The surface this antibody Fv covers on its target, a bacterial DUF2442 domain-containing protein, takes in the N-terminus, a short acidic strand, the helices on either side of it and a nearby loop. It mixes exposed carboxylates and backbone groups with a patch of hydrophobic side chains.

Target sequence: MIFHKIKNVKAMDNLILKIIFENEEVRYYDVKNLICEHKDFEILKDINLFTLVKVDTGGYGISWNDELDISCNTLYYSHYSPS

Starting Fv: VH: EVKLHQSGAELVNPGASVKISCKAPGYSFAFHQIEWVKQRPGHGLEWIGEILPYPGFINYNEKFKDKATFTADTSSNTAYMQLSSLTSDDSAVYYCAKQPLTYWGQGTTVTVSS VL: DIELTQSPSSMYASLGERVTITCKASQDIDDFLNWFQQKPGKSPKTLIYHTDNLLDGVPSRFSGSGSGQDYSLIISSLEFEDMGIYYCLQNYSLPWTFGGGTKLELK

This is the structural model for those sequences.
């Protein structure tokens, strides 16, 4: 699949991410849904870790640390919808 | 430094099936595409297809759509490729690789006996 | 399918020489071109993604360039450890396709 690269990510309140893709599309993602399905991500409930999120080199994903990362395509094709 | 670990070499009979595993350490297995690649002498490298375990996308190269089946087990951080109806043309080294073909497994040799 | 034509298919070069390997796509691939090195008996190792981005741990003597249909991998000063086969790959359009490879041997 084509890579839907990420331009910017911002940690918001209530474990929400604001993601700007290189095509300027803006999406909000609720990480609580991710934690519910993937227990290894429960550590992101710690706001000090959650707010460390950054865009990976080349826009291919986002990372909180070396072990917790999500690809741009997972974020793009996620079933989450803000509306 | 991310290493993908593949299952060991397989010697199989014609007409049988084989299931190759590809394990990625770490918490983020389900959130990255796993690519599958075939290599034979004289045929170069061929992209078989890819799986993105979450939210669950699979793309096959049309050439391999009746040969390969991809699955993933997110509880064990393992992707699988099953090759069916094996012939001598399926004798090859098979690789898995992670986003964007940056980290490669060590390869799994499949030998289809005559 | 997008075809990638690598040139040369094989070459000999001396230590310290500047080496250029080319990859021509059958259509514009918008910089979605990657380079790999494979040594005998080993799995491929990614060197460059998206035309010119070196992966961490890849020596700075490697570089990539190009646009549209025409791409190059450059080794500024050849070292002994650089012997092997080099492949290009496009990830612009499915199916992903590889070039035929360039075997680089010491003169």
């Amino acid at each position: 699949m084509i890579f839907h690269k990420i331009k910017n990510v911002k940690a918001m309140d209530n474990l929400i991410l604001k993601i700007i893709f290189e095509n300027e599309e803006v999406r909000y993602y609720d990480v609580k849904n991710l934690i519910c399905e993937h227990k290894d991500f429960e550590i992101l409930k710690d706001i000090n870790l959650f707010t460390l999120v950054k865009v990976d080199t080349g826009g291919y994903g986002i990372s909180w640390n070396d072990e917790l990362d999500i690809s741009c395509n997972t974020l793009y094709y996620s079933h989450y919808s803000p509306s | 430094e991310v290493k993908l670990h593949q299952s060991g070499a397989e010697l199989v009979n014609p007409g049988a099936s084989v299931k190759i595993s590809c394990k990625a350490p770490g918490y983020s297995f389900a959130f990255h595409q796993i690519e599958w690649v075939k290599q034979r002498p004289g045929h170069g490298l061929e992209w078989i297809g890819e799986i993105l375990p979450y939210p669950g996308f699979i793309n096959y190269n049309e050439k391999f759509k009746d040969k390969a089946t991809f699955t993933a087990d997110t509880s064990s951080n393992t992707a699988y490729m099953q090759l069916s109806s094996l012939t001598s043309d399926d004798s090859a080294v098979y690789y898995c690789a992670k986003q964007p073909l940056t980290y490669w497994g060590q390869g799994t040799t499949v030998t289809v006996s005559s | 399918d997008i075809e990638l034509t690598q040139s040369p298919s094989s070459m000999y070069a001396s230590l310290g020489e500047r080496v250029t390997i080319t990859c021509k796509a059958s259509q514009d691939i918008d910089d979605f071109l990657n380079w790999f090195q494979q040594k005998p008996g080993k799995s491929p190792k990614t060197l460059i993604y998206h035309t010119d981005n070196l992966l961490d741990g890849v020596p700075s003597r490697f570089s990539g360039s190009g646009s549209g249909q025409d791409y190059s991998l450059i080794i500024s000063s050849l070292e002994f450890e650089d012997m092997g086969i080099y492949y290009c790959l496009q990830n612009y359009s499915l199916p992903w396709t590889f070039g035929g490879g360039t075997k680089l041997e010491l003169k």

The structures and the changes in binding described here were all predicted by computation, and none was confirmed by measurement. Binder residues are marked HC (heavy chain) or LC (light chain), and unmarked residues are the target's. Numbering is sequential along each chain, not by an antibody scheme. A script chose the replacements and applied them to the running best, which was initially the starting Fv.

## Mutant 1: HC Q33N and LC Y92D

The affinity of the HC Q33N, LC Y92D mutant was estimated to be lower than that of the running best. HC Gln33, in CDR-H1, had rested against Phe3 and hydrogen-bonded to Asn73, while LC Tyr92, in CDR-L3, only grazed Ile2. The mutant could not be placed reliably on the target, so its contacts were unknown. Asparagine keeps the amide but is one methylene shorter and may have fallen short of Asn73, although the new LC charge could also have been responsible.

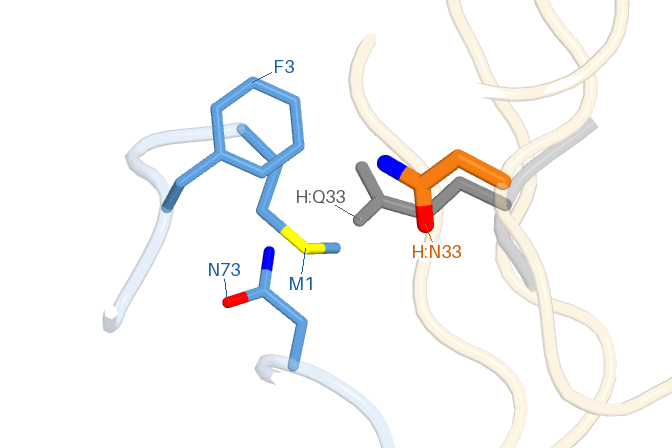
HC Q33N beside Met1, Phe3 and Asn73, with the old side chain in gray, the new one in orange and target residues in blue. Here and below, any dashes link polar atoms that lie close in one sampled model; some don't hold up in repeat predictions, and the text doesn't count them.

## Mutant 2: HC F31Y and HC Q99W

For HC F31Y with HC Q99W, the predicted verdict was an impaired binder. HC Phe31, in CDR-H1, had nestled among Leu34, His38, Phe41, Ile70 and Thr74, with its backbone hydrogen-bonded to Ser71 and Thr74. HC Gln99, in CDR-H3, had bonded to the backbone of Tyr60. No dependable model of the new complex emerged. A hydroxyl in a largely hydrophobic pocket could be costly, as could a bulky indole in place of a bonded amide, and the two effects could not be separated.

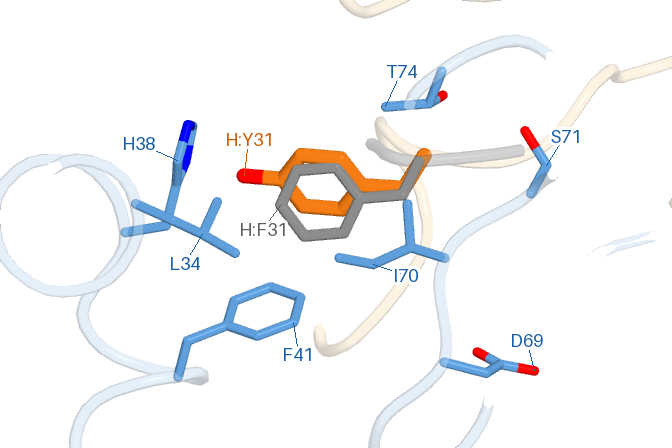
HC F31Y with Leu34, His38, Phe41, Ile70 and Thr74 among the surrounding target residues.

## Mutant 3: HC L52Q and LC H50D

HC L52Q plus LC H50D gave a worse binder in the prediction. HC Leu52, in CDR-H2, had lain against Asn73, and LC His50, in CDR-L2, had hydrogen-bonded to Lys5. An amide beside an asparagine and a carboxylate beside a lysine both look reasonable on paper, but the binding geometry was too uncertain to show whether either pairing formed. Neither replacement could be blamed individually.

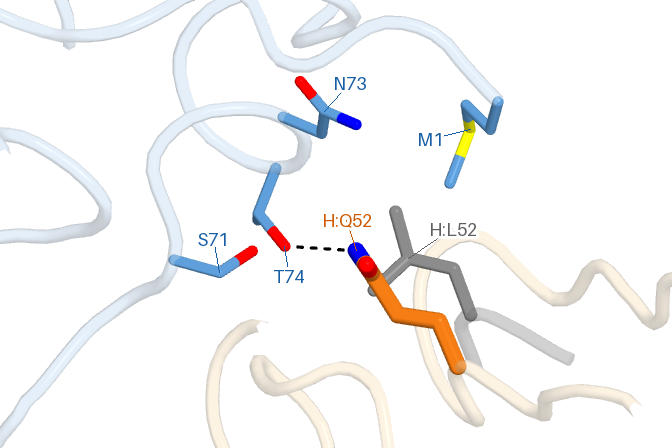
HC L52Q near Met1, Ser71, Asn73 and Thr74.

## Mutant 4: HC F31K and LC Y92F

With HC F31K and LC Y92F, the binder was predicted to rank far below the running best. There was no trustworthy structure to inspect. LC Y92F merely removed a hydroxyl from a residue that skimmed Ile2, whereas HC F31K put a charge where a ring had sat against Leu34, Phe41 and Ile70. Burying an unpaired charge is expensive, which made the lysine the likelier cause, though it was not tested alone.

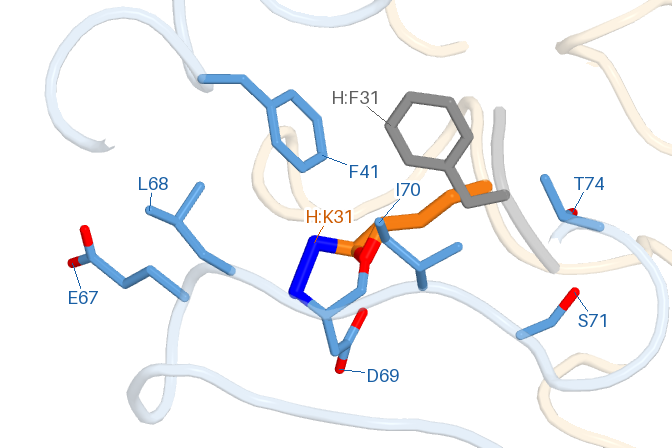
HC F31K with Phe41, Ile70, Ser71, Thr74 and neighboring target residues.

## Mutant 5: HC S28E

Binding-wise, the HC S28E mutant was computed to be severely impaired. HC Ser28, in CDR-H1, had sat against Asp69, hydrogen-bonding to its side chain and to the backbone of both Glu67 and Asp69. Glutamate is longer, cannot normally donate a side-chain hydrogen bond, and brings negative charge to an acidic strand. That probably explained the loss, but the mutant's position on the target was too uncertain to check.

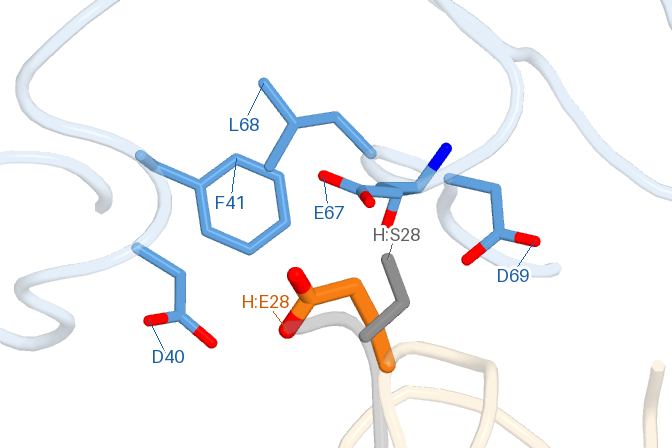
HC S28E near Asp40, Glu67, Leu68 and Asp69.

## Mutant 6: HC L52M

HC L52M was expected to hinder binding. It exchanged the leucine lying against Asn73 for another hydrophobic residue, and the resulting complex could not be modelled with confidence. Methionine and the earlier glutamine are both longer and more flexible than leucine, so the site may prefer a compact, branched shape. Hydrophobicity alone did not seem sufficient.

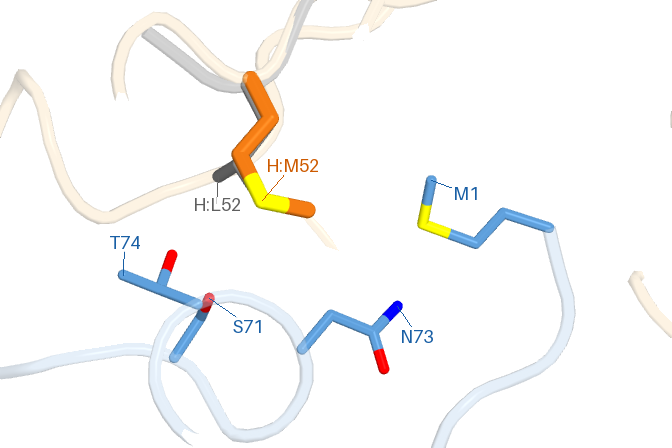
HC L52M near Met1, Ser71, Asn73 and Thr74.

## Mutant 7: HC E50N and HC P55G

The affinity of the HC E50N, HC P55G mutant was estimated to be much lower than that of the running best. Within CDR-H2, HC Glu50 had hydrogen-bonded to the backbone of Met1 and HC Pro55 had leaned on Tyr77. No reliable arrangement was found for the mutant. Asparagine removed a charge that may complement the target's free N-terminal amine, while glycine removed the proline ring and probably loosened the loop. Either or both could have mattered.

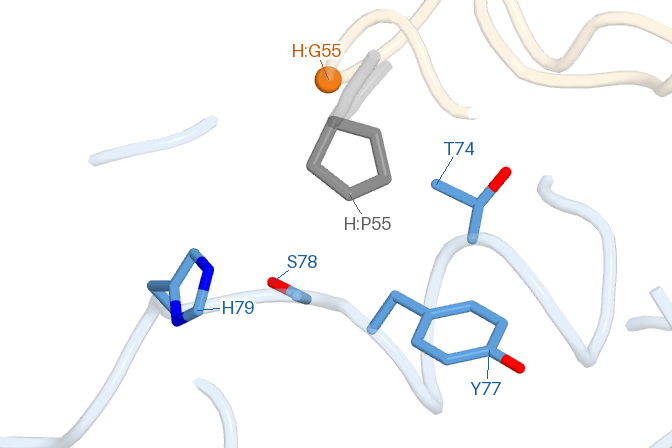
HC P55G near Thr74, Tyr77, Ser78 and His79.

## Mutant 8: HC Y27K

For HC Y27K, the predicted verdict was a greatly improved binder. HC Tyr27, in CDR-H1, had lain across Asp40, Glu67 and Leu68. The lysine kept those contacts and added a salt bridge to Glu67, and elsewhere HC Glu50 settled against Met1. Lysine probably suited the site because its methylenes could still cover Leu68 while its amine complemented the acidic surroundings. This mutant became the running best.

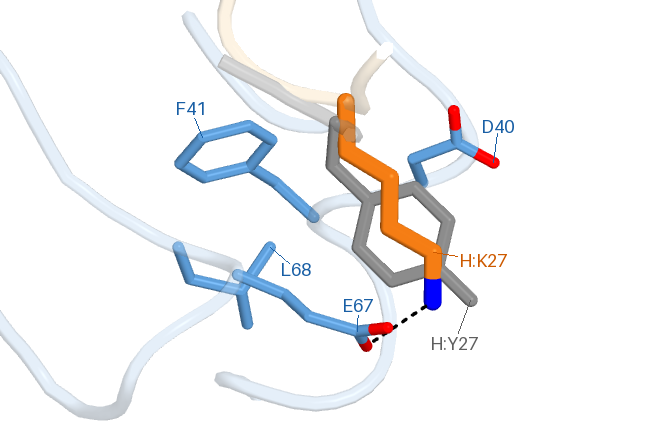
HC Y27K with Asp40, Phe41, Glu67 and Leu68.

## Mutant 9: HC E50D and HC F57I

HC E50D plus HC F57I gave a better binder in the prediction. Both CDR-H2 positions kept their partners: HC Asp50 still touched Met1 and bonded to its backbone, and HC Ile57 contacted Met1 and Tyr77 as the phenylalanine had.

The differences lay nearby. HC Gln33 gained a hydrogen bond to the Met1 backbone, and Phe3 picked up contact with HC Gln33 and HC Pro100 while losing HC Gln99. The smaller side chains may have let the target's N-terminus seat more snugly, though neither could be credited alone. Both were carried forward with HC Lys27.

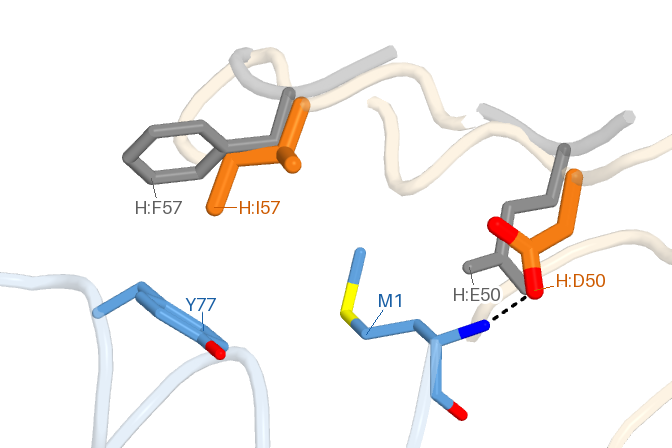
HC F57I and HC E50D with Met1 and Tyr77.

## Mutant 10: HC D50I

With HC D50I, the binder was predicted to rank well below the running best. Isoleucine still touched Met1 but lost the hydrogen bond to its backbone. HC Gln33 also lost its bond to Met1 and its packing against Met1 and Phe3. New contacts from HC Tyr54 to His38, HC Gln99 to Phe3 and LC Tyr49 to Gly58 apparently did not compensate. Together with the earlier asparagine mutant, this suggested that a carboxylate here holds the N-terminus in place.

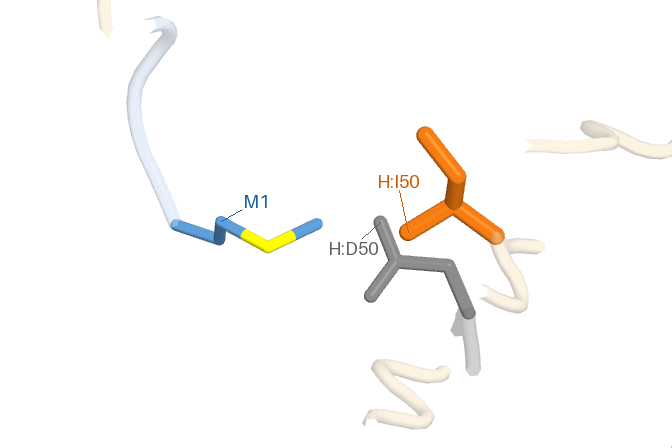
HC D50I next to Met1.

## Mutant 11: HC A30P and LC F32M

Binding-wise, the HC A30P, LC F32M mutant was computed to be essentially unchanged. HC position 30, in CDR-H1, only brushed His38 and Thr74 as either alanine or proline. LC position 32, in CDR-L1, was similarly marginal to Lys5 with either side chain. Such peripheral residues probably had little to gain or lose, and neither replacement was kept.

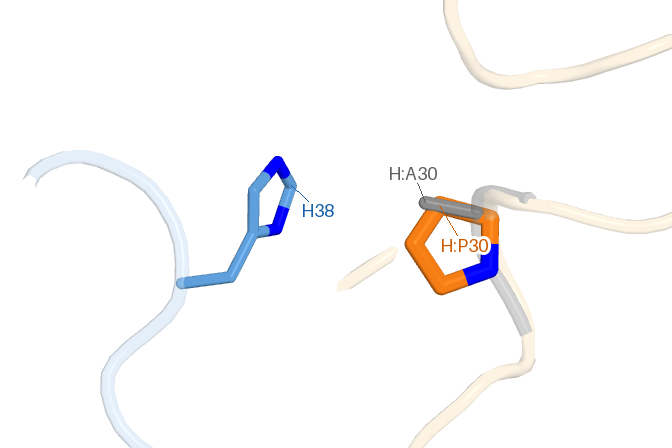
HC A30P near His38.

## Mutant 12: HC S28D

HC S28D was expected to hinder binding badly. The aspartate stayed against Asp69, but the serine's hydrogen bonds to Glu67 and Asp69 were gone and two negative charges now sat close together. HC Lys27 also lost contact with Leu68, while HC His32 gained a bond to the Asp69 backbone. Since even this shorter acid fared poorly, the trouble with glutamate was probably more than length: both acids replaced a hydroxyl donor with a repulsive charge.

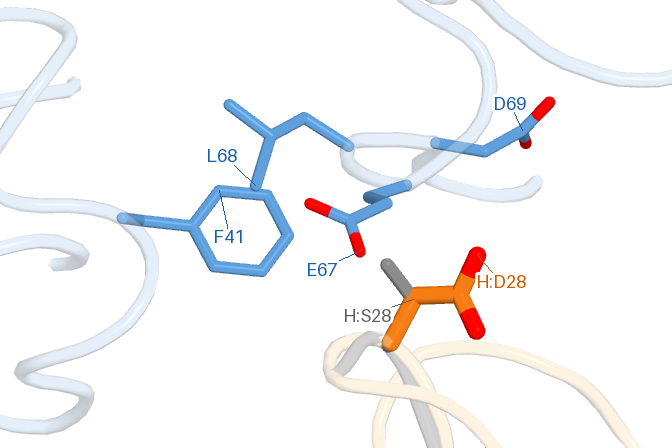
HC S28D with Phe41, Glu67, Leu68 and Asp69.

## Mutant 13: HC unchanged, LC L94Q

The affinity of the LC L94Q mutant was estimated to be lower than that of the running best. LC Leu94, in CDR-L3, had covered both Met1 and Ile2. Glutamine kept only Met1, although HC Gln99 gained contact with Phe3. A polar amide was probably a poorer partner for these two hydrophobic side chains.

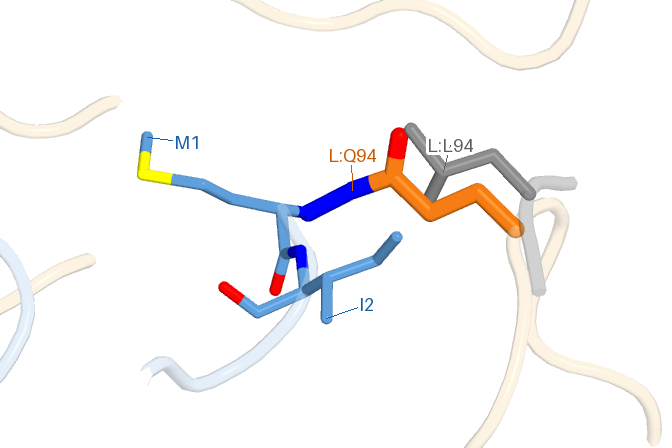
LC L94Q beside Met1 and Ile2.

## Mutant 14: HC N59S

For HC N59S, the predicted verdict was a roughly equivalent binder. HC Asn59, in CDR-H2, had been only just in reach of Met1. Serine made fuller contact with it, but LC Trp96 lost its own contact with Met1. The gain and loss may have cancelled, and the replacement was not carried forward.

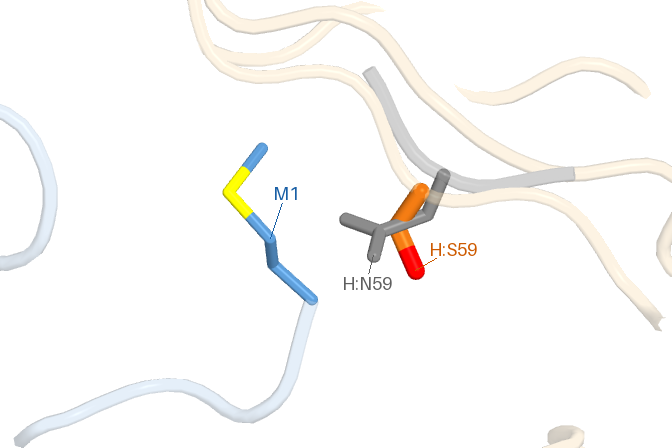
HC N59S next to Met1.

## Mutant 15: HC Q33F

HC Q33F gave a much worse binder in the prediction. By now HC Gln33 bridged two parts of the target, bonding to the Met1 backbone and Asn73 while lying against Met1 and Phe3. A phenyl ring can make neither hydrogen bond and may have crowded the site, though the modelled complex was too uncertain to tell. Along with the asparagine mutant, this pointed to a need for both glutamine's amide and its reach.

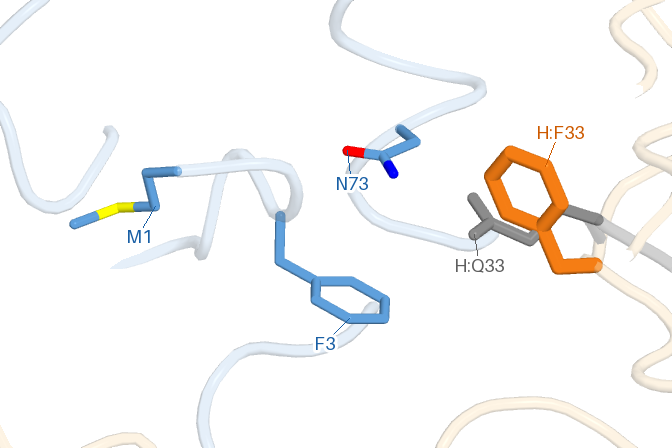
HC Q33F beside Met1, Phe3 and Asn73.

## Mutant 16: HC Y54D and LC Y92R

With HC Y54D and LC Y92R, the binder was predicted to rank above the running best. In CDR-H2, HC Asp54 kept the backbone hydrogen bond to Thr74, gave up the tyrosine's packing against it and formed a new bond to His38. It also came close to the like charge of Glu37. LC Arg92 only grazed Ile2, as the tyrosine had, and Phe3 traded contact with HC Pro100 for HC Gln99.

The His38 bond may have outweighed the repulsion, but the contacts did not fully explain the gain, and the arginine could have contributed. Both replacements were kept.

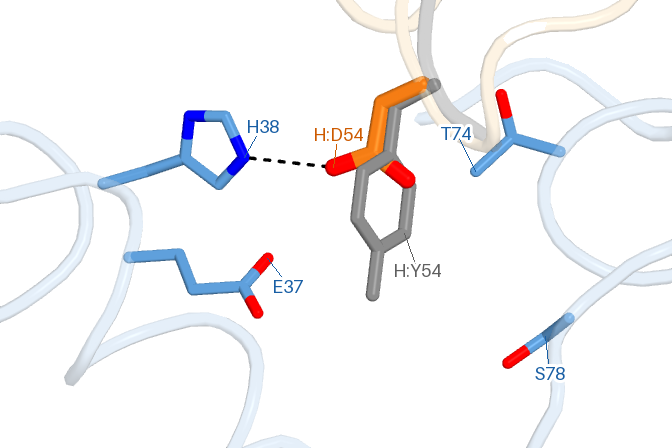
HC Y54D with Glu37, His38, Thr74 and Ser78.

## What the predictions favored

The best design overall was mutant 16, carrying HC Y27K, HC E50D, HC Y54D, HC F57I and LC Y92R. It was predicted to bind far better than the starting Fv, and its interface was modelled with confidence.

Final Fv: VH: EVKLHQSGAELVNPGASVKISCKAPGKSFAFHQIEWVKQRPGHGLEWIGDILPDPGIINYNEKFKDKATFTADTSSNTAYMQLSSLTSDDSAVYYCAKQPLTYWGQGTTVTVSS VL: DIELTQSPSSMYASLGERVTITCKASQDIDDFLNWFQQKPGKSPKTLIYHTDNLLDGVPSRFSGSGSGQDYSLIISSLEFEDMGIYYCLQNRSLPWTFGGGTKLELK

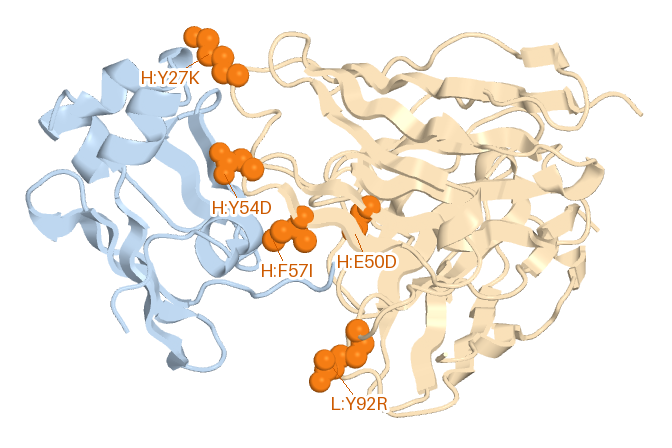
The whole final complex, with the target in pale blue, the binder in pale orange and the side chains that differ from the start as orange spheres.

Along the acidic strand, the predictions favored a long, positive side chain at HC 27 to pair with Glu67, and a small hydroxyl at HC 28 to bond with Glu67 and Asp69. HC Phe31 appeared to anchor the neighboring hydrophobic pocket, although it was only ever replaced alongside another residue.

Around the target's N-terminus, they favored a carboxylate at HC 50, a glutamine at HC 33 linking Met1 to Asn73, and leucines at HC 52 and LC 94. The shorter aspartate at HC 50 was favored together with isoleucine at HC 57, and an aspartate at HC 54, facing His38, together with arginine at LC 92. HC 30, HC 59 and LC 32 tolerated the replacements tried.

The changes to avoid, on these predictions, were an acid at HC 28, a hydrophobic residue in place of the hydrogen-bonding groups at HC 33 or HC 50, a longer, flexible side chain at HC 52, a polar one at LC 94 and, less certainly, a hydroxyl or charge in the pocket around HC 31.